Refining a minibinder against a HEPN domain protein

A protein surface that mixes oily patches with charged side chains poses a double problem: a binder has to cover the nonpolar parts closely while giving the nearby charges suitable neighbors. The site here was such a surface, formed mostly by helices of a RiboL-PSP-HEPN domain-containing protein from Bacteroidota. All structures and outcomes were computed, so each verdict came from a prediction and none from an experiment.

Target sequence: MSDIIDRIYTNNSDLIKYLDDAKEPSYRIEAELNFKKGLLLSIASLFENKITILLTNFITKKTNSNDLVISFFNNKAIKRQYHTLFSWDSANANSFFGLFGNNFKNKMKERVRTEEKLDRAIKSFLELGNLRNQLVHKNFAEFSIDKTAKEIYDKFYEAKYFISELRSELENG

Starting binder sequence: RRRRERLRLLLQLFQRFLLRRFRFRRRAADDDDGDGGDDDDDDDDDDFDIDNLEFLLEINEKYIKVVKEPFKR

Co-folded model of the target and the binder:
């Protein structure tokens, strides 16, 4: 899955270099806009997929594969709900952690306070989601992403750590 | 000239493809999309899976290849 994001990044970076070498600055500008938007949307879709899967796996494991509970949980808490799970304009995921109760929320707040890498990962994850929400809800053709494709890609790799740690916490809790 | 016009059109069509692909997935959230719930049971539109991401990669690679072809001559 991450290798798909890597391939999109590499292929579009090569296109930008190709257009630079061909001395086509107008096409290079348009291609860069497509690059950033496509990369951002692809990353956001990947994260939605990964969060959806880890939540489904969580409830499947904790309920010993009870189909009625899994179906109810999916239909009410996951499907069409992903974008409501997080406060995308926030610098923390505390509202998301609170969905699992105050004990889990407090545990994760302490981890974030003491682990700089986790704090940065959560912030990058939320920022990418916030950018995606702005892109989707504003005039897509005219919305300008103020980050470079490299900055978006770097934030993707920082944010992956949040996904990994969240999976571990839900599996062990 | 002619290739420049083709290229500009292709870049714009790819941007419109991205918009269409991701815009149709957002219906139910309170997240600025308005009132959700008009889609009755369409689980497939909201399910993201690896096949969808691989399709986007495939389309992106084809788009890039077509963009490069006029400049190889």
């Amino acid at each position: 899955m991450s290798d798909i994001i890597d391939r999109i990044y590499t292929n579009n970076s090569d296109l930008i270099k190709y257009l630079d070498d061909a001395k086509e600055p107008s096409y290079r500008i348009e291609a860069e806009l497509n690059f950033k938007k496509g990369l951002l949307l692809s990353i956001a879709s990947l994260f939605e997929n990964k969060i959806t899967i880890l939540l489904t796996n969580f409830i499947t494991k904790k309920t010993n594969s009870n189909d009625l509970v899994i179906s109810f949980f999916n239909n009410k808490a996951i499907k069409r709900q992903y974008h409501t799970l997080f406060s995308w304009d926030s610098a923390n995921a505390n509202s998301f952690f609170g969905l699992f109760g105050n004990n889990f929320k407090n545990k994760m707040k302490e981890r974030v306070r003491t682990e700089e890498k986790l704090d940065r990962a959560i912030k990058s994850f939320l920022e990418l989601g916030n950018l995606r929400n702005q892109l989707v809800h504003k005039n897509f053709a005219e919305f300008s992403i103020d980050k470079t494709a490299k900055e978006i890609y770097d934030k993707f790799y920082e944010a992956k750590y949040f996904i990994s740690e969240l999976r571990s916490e839900l599996e062990n809790g | 000239r002619r290739r420049r016009e083709r290229l500009r059109l292709l870049l714009q069509l790819f941007q419109r493809f991205l918009l269409r692909r991701f815009r149709f997935r957002r219906r139910a959230a309170d997240d600025d999309d308005g009132d959700g719930g008009d889609d009755d049971d369409d689980d497939d539109d909201d399910d993201f899976d690896i096949d969808n991401l691989e399709f986007l990669l495939e389309i992106n690679e084809k788009y890039i290849k077509v963009v490069k072809e006029p400049f190889k001559r």

The 73-residue binder had two helices joined by an aspartate-rich loop. Its first helix ran from target Y27 past N34 to L41 and F140, while its second lay along target I4, I8, L15 and Y18. Each variant was compared with the parent, meaning the best design up to that point. All edits refer to binder positions.

D43E yielded a binder predicted to grip the target about as firmly as the parent. The aspartate, early in the second helix, had only grazed target R80, and the longer glutamate grazed both K79 and R80. The charges were complementary, but no salt bridge formed. The edit was not kept.

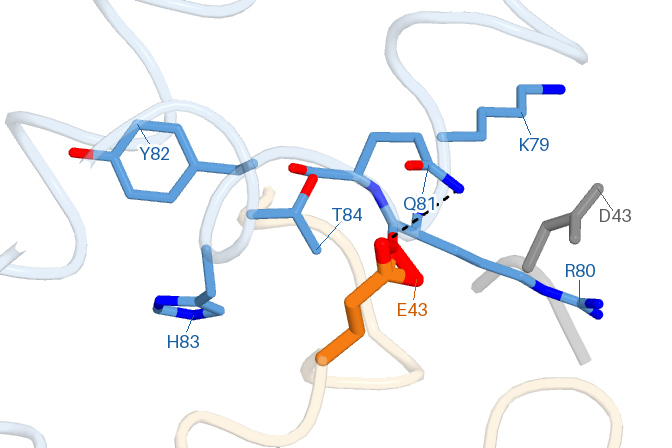
D43E near target K79 and R80, with the old binder laid onto the new pose; the old side chain is gray, the new one orange and the target's residues blue. The close-ups each come from a single predicted structure, whose polar contacts are dashed; a bond that most other predictions lack is treated as absent in the text.

F14W+R26V+D46S+K68L was a predicted setback for binding and was discarded. In the parent, F14 had rested on target N34 and R26 on target H83, while D46 had no stable partner. K68 had lain against target L15 and Y18, with a backbone hydrogen bond to the latter. The variant could not be placed reliably on the target, which left its new contacts unknown and no single edit to blame.

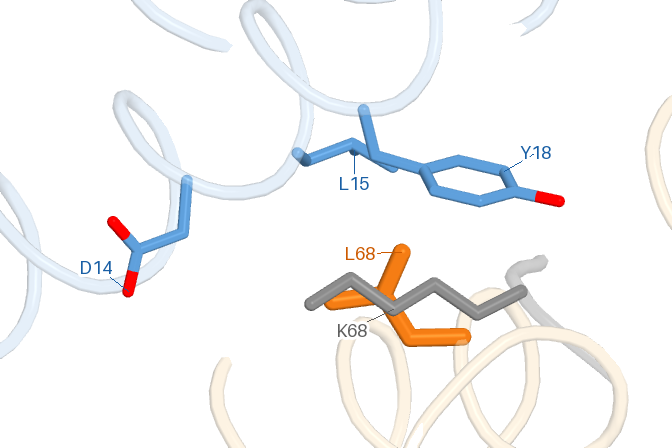
K68L beside target D14, L15 and Y18.

A29D matched the parent in predicted binding. The alanine, in the first helix, had made no lasting contact, whereas the aspartate leaned on target H83 and formed a salt bridge with target R132. An exposed charge pair may earn little more than it costs to pull both partners away from water, which could explain the tie. The parent stayed.

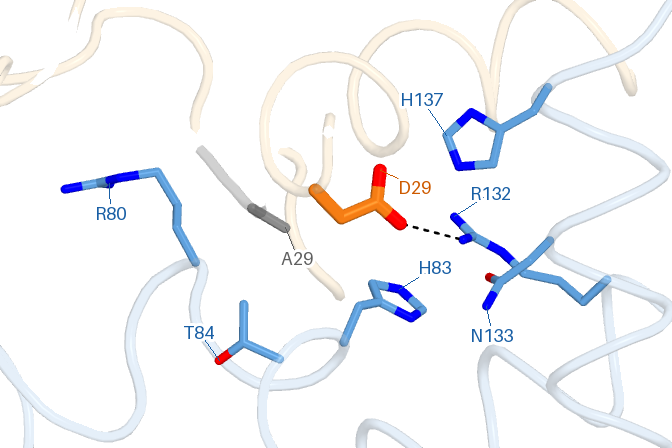
A29D with target H83, R132 and their neighbors.

As far as predicted binding went, D46Q was neutral. Neither side chain engaged the target from this spot in the second helix, so removing the charge apparently mattered little. Elsewhere, binder Y63 gained contact with target L15 and binder F48 lost target S45. The edit was dropped.

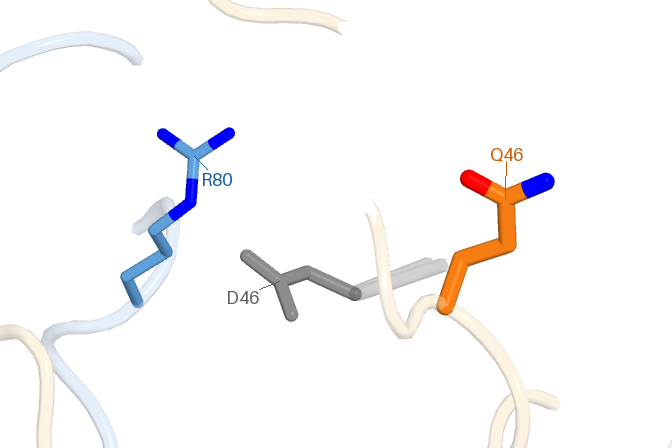
D46Q with target R80.

Against the parent, L11Y+L18Q+R26T+I50V likely tied on binding. L11 had sat on target A31, with a backbone hydrogen bond to target N34; the tyrosine instead lay on N34 and hydrogen-bonded to target K37. Position 18 exchanged target G38 and F140 for L41, and the shorter T26 and V50 lost target H83 and M1, respectively. The whole pose shifted, and gains and losses may have balanced. None of these edits was kept.

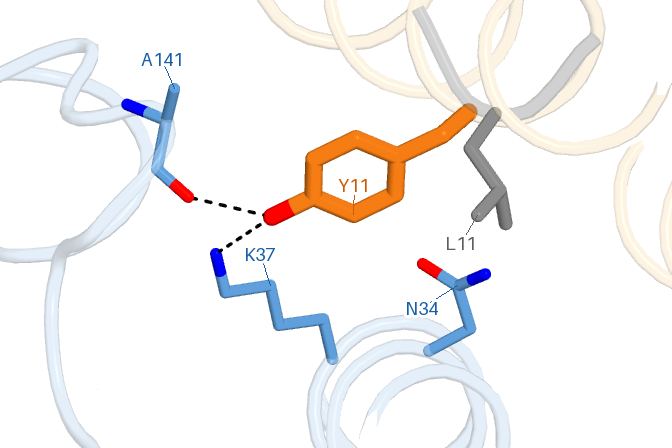
L11Y near target N34, K37 and A141, with the old binder laid onto the new pose.

Carrying R25M+D31E+D39E+F48L, the binder formed a modelled interaction about as strong as the parent's. Position 25 and loop positions 31 and 39 had no stable partners before or after. F48 had covered target S45 and N49, and the smaller leucine held neither, suggesting that the ring was dispensable in this setting. The parent was retained.

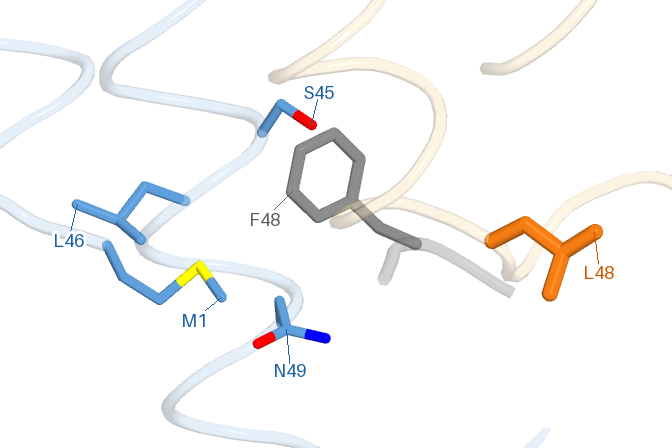
F48L near target M1, S45, L46 and N49.

F22M+D42Q+F48V+E61F yielded a binder expected to hold the target less firmly, and it was set aside. F22 had touched target L41, F48 had touched target S45 and N49, and D42 in the loop had been free. E61 had made a salt bridge with target R7 and a hydrogen bond with target N11, neither of which a phenylalanine side chain can supply. That loss was a plausible cause, but the edits came together and no reliable pose emerged.

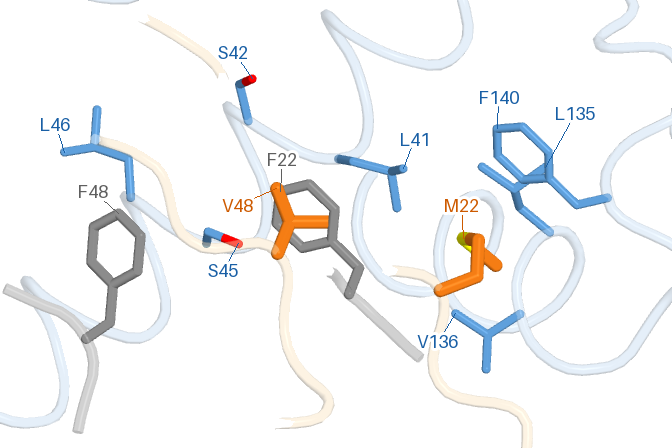
F22M and F48V with target L41, S45, L46, F140 and nearby residues.

Introduced into the parent, D43W was a neutral change for predicted binding. The aspartate's glancing contact with target R80 disappeared, and the tryptophan found no stable partner. With both glutamate and a large aromatic tolerated, position 43 seemed to contribute little. The edit was not adopted.

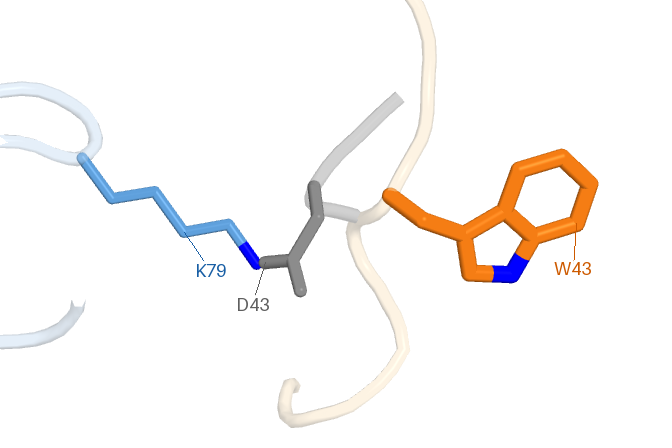
D43W with target K79.

D49H stood level with the parent in the prediction. The aspartate, in the second helix, had made no consistent contact, and the histidine only brushed target N49, probably too lightly to matter. The aspartate remained.

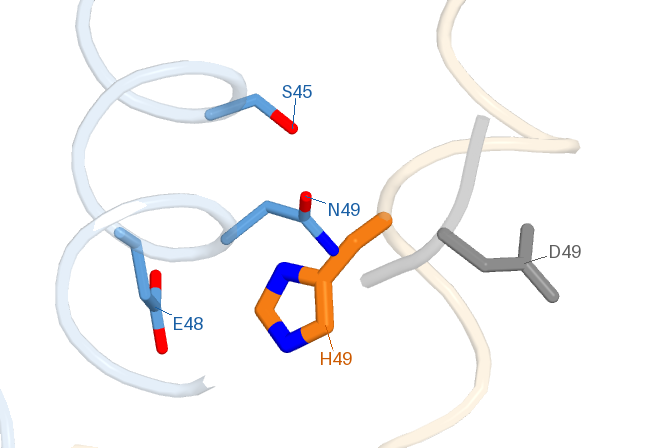
D49H near target S45, E48 and N49.

For predicted binding, R8E+R25K+K68T was detrimental. R8 had formed a salt bridge with target E30, so the edit put an acid where another acid was likely to repel it. Threonine offered less reach than K68 had used to cover target L15 and Y18, while R25 had had no partner to lose. Either of the first two effects could have hurt, but without a trustworthy pose they remained inferences. The set was rejected.

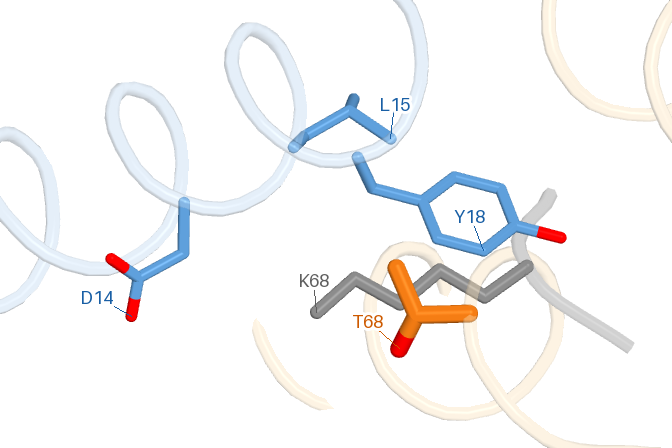
K68T beside target D14, L15 and Y18.

D46G likely tied with the parent on binding. Like the aspartate, glycine made no lasting contact, and binder K68 lost its backbone hydrogen bond to target Y18. Glycine often destabilizes a helix, but no penalty showed here. The parent was unchanged.

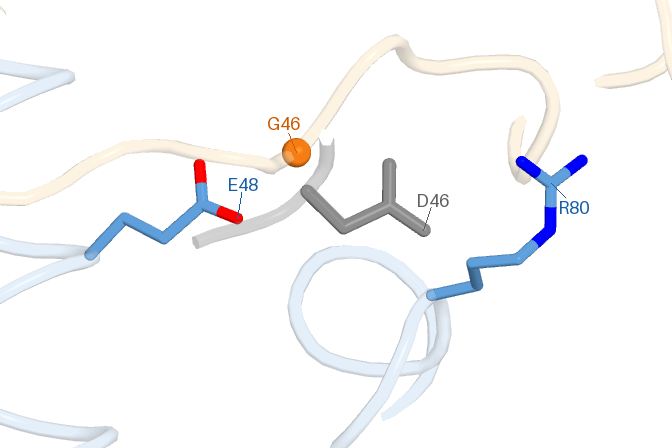
D46G with target E48 and R80.

With L19Q+F22A+R26K+K68W, the modelled interaction was weaker than the parent's. The original residues had all touched the target: L19 at F140, F22 at L41, R26 at H83, and K68 at L15 and Y18. The variant had no dependable pose and was discarded. It was the third losing set to replace K68, which cast suspicion on that position, although other edits had accompanied it each time.

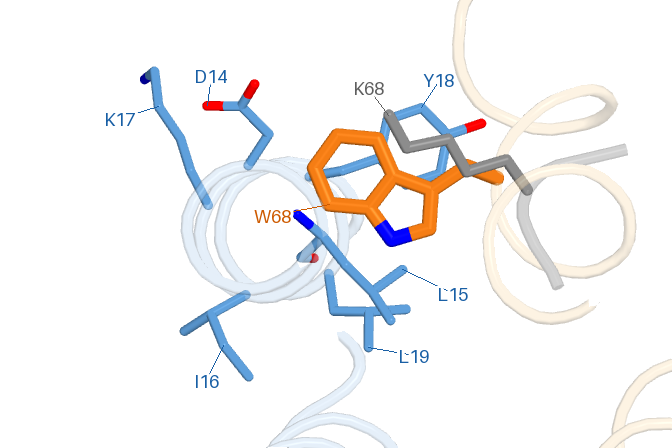
K68W near target L15, Y18 and L19, with the variant laid onto the earlier design's pose.

F22A yielded a binder predicted to grip the target more firmly than the parent. The phenylalanine had touched target L41, yet the much smaller alanine reached both L41 and F140. Binder L18 also gained target N34. Removing the ring probably let the first helix settle closer, even though binder R25 now approached the like-charged target R132. This variant became the parent, and it showed that an edit from a losing set can help on its own.

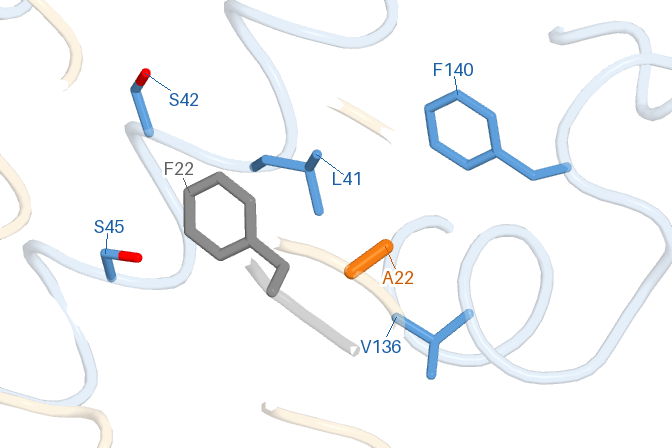
F22A with target L41, F140 and their neighbors.

Introduced into this new parent, L11F was an improvement for predicted binding. The leucine had by now lain against target Y27, E30 and A31, with a backbone hydrogen bond to target N34, and phenylalanine kept all these partners. Its broader ring may have filled the space more fully. Binder Q15 gained a hydrogen bond to target K37 and contact with A141, while binder Y63 lost its hydrogen bond to target N34. The earlier tyrosine here had come with other edits and a different parent, so the two rings could not be compared directly. L11F was carried forward.

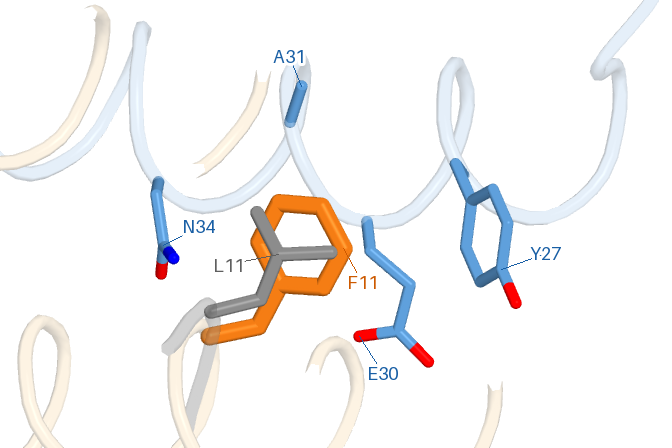
L11F with target Y27, E30, A31 and N34.

R25M+R26E+D46G+F71L outperformed the parent in predicted binding. R26 had sat on target V136 and H137, close to the positive R132; glutamate kept V136 and turned that repulsion into a salt bridge. M25 gave up the arginine's salt bridge with target E48 and settled on target A44 and S45. G46 grazed target N49, and L71 kept the phenylalanine's packing on target Y18, E24 and Y27 without its backbone hydrogen bond. Binder N52 and L56 also gained target S45 and S42, respectively. The charge reversal was an appealing explanation, but no variant isolated it. All four edits were kept.

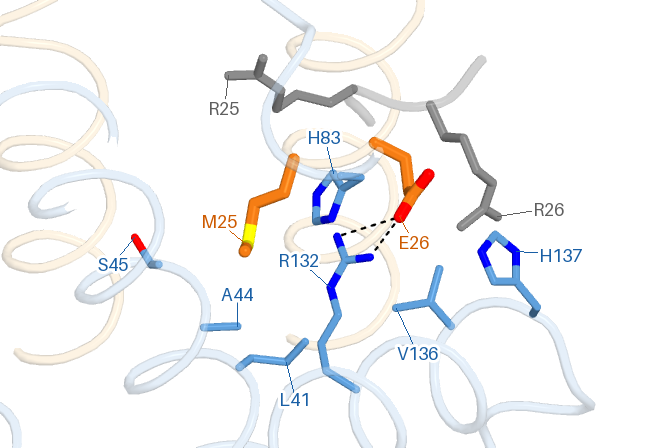
R26E and R25M with target A44, S45, R132, V136 and nearby residues.

As far as predicted binding went, L19Q+D45S+I50K was beneficial. Glutamine stayed on target F140, as the leucine had. Serine gave up the salt bridge between D45 and target K79, and lysine only skimmed target M1 and N49, where isoleucine had rested on M1. The contacts did not explain the gain. The variant became the parent.

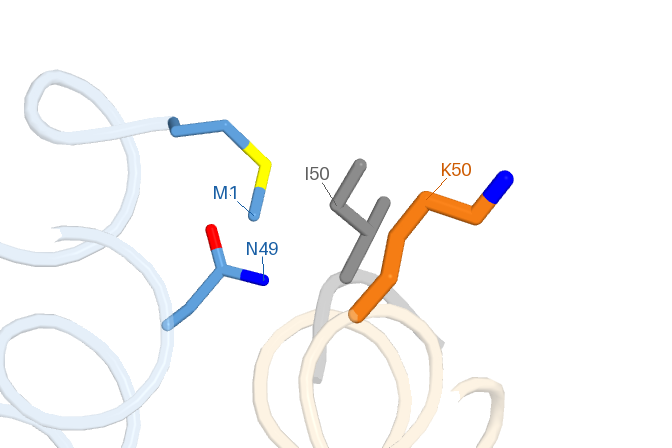
I50K near target M1 and N49.

Against that parent, D31E+G34A+K72L likely tied on binding. In the loop, either acid at position 31 only brushed target R80, and position 34 stayed free. Near the binder's end, leucine lost the faint contact of K72 with target Y18. These positions appeared peripheral, and the edits were not kept.

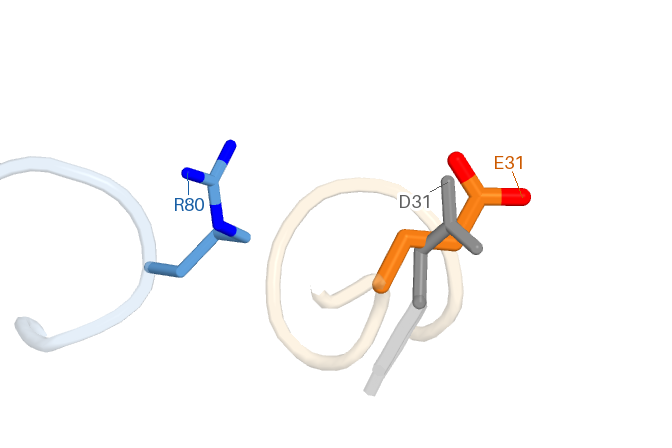
D31E with target R80.

The best design overall therefore carried L11F+L19Q+F22A+R25M+R26E+D45S+D46G+I50K+F71L. It was predicted to bind far better than the starting binder, and its interface was modelled with confidence.

Final binder sequence: RRRRERLRLLFQLFQRFLQRRARFMERAADDDDGDGGDDDDDDDSGDFDKDNLEFLLEINEKYIKVVKEPLKR

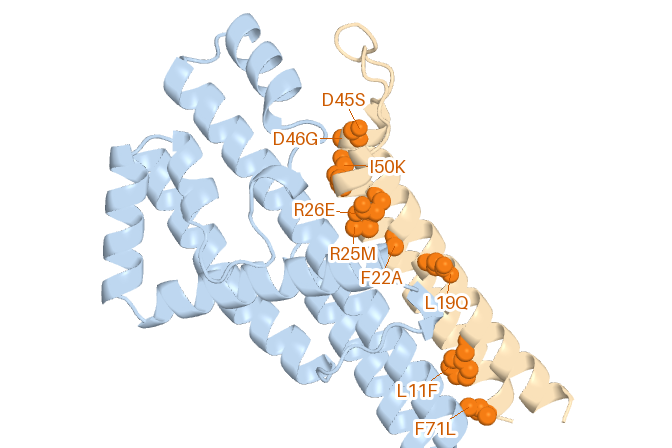
The whole final complex, with the target pale blue, the binder pale orange and the side chains that differ from the start as orange spheres.

On the first helix, the predictions favored phenylalanine at binder position 11, against target Y27, E30 and A31, and a small side chain at 22, against target L41 and F140. These were the gains traced to single edits. Between them, binder Q15 hydrogen-bonded to target K37 and binder L18 covered the surface from target N34 to L41. With less certainty, the predictions favored an acid at 26 facing target R132 and methionine at 25 over target S45.

On the second helix, the modelled interface relied on nonpolar L53, L57 and I64 along the target's I4, I8 and L15, with polar N60 paired to target N12 and E61 to target R7 and N11. The predictions supported keeping E61 and K68 and avoiding an acid at position 8 near target E30, though those warnings came only from combined edits. They also argued against a bulky ring at 22, and gave little reward for isolated changes at outlying positions such as 43, 46 and 49.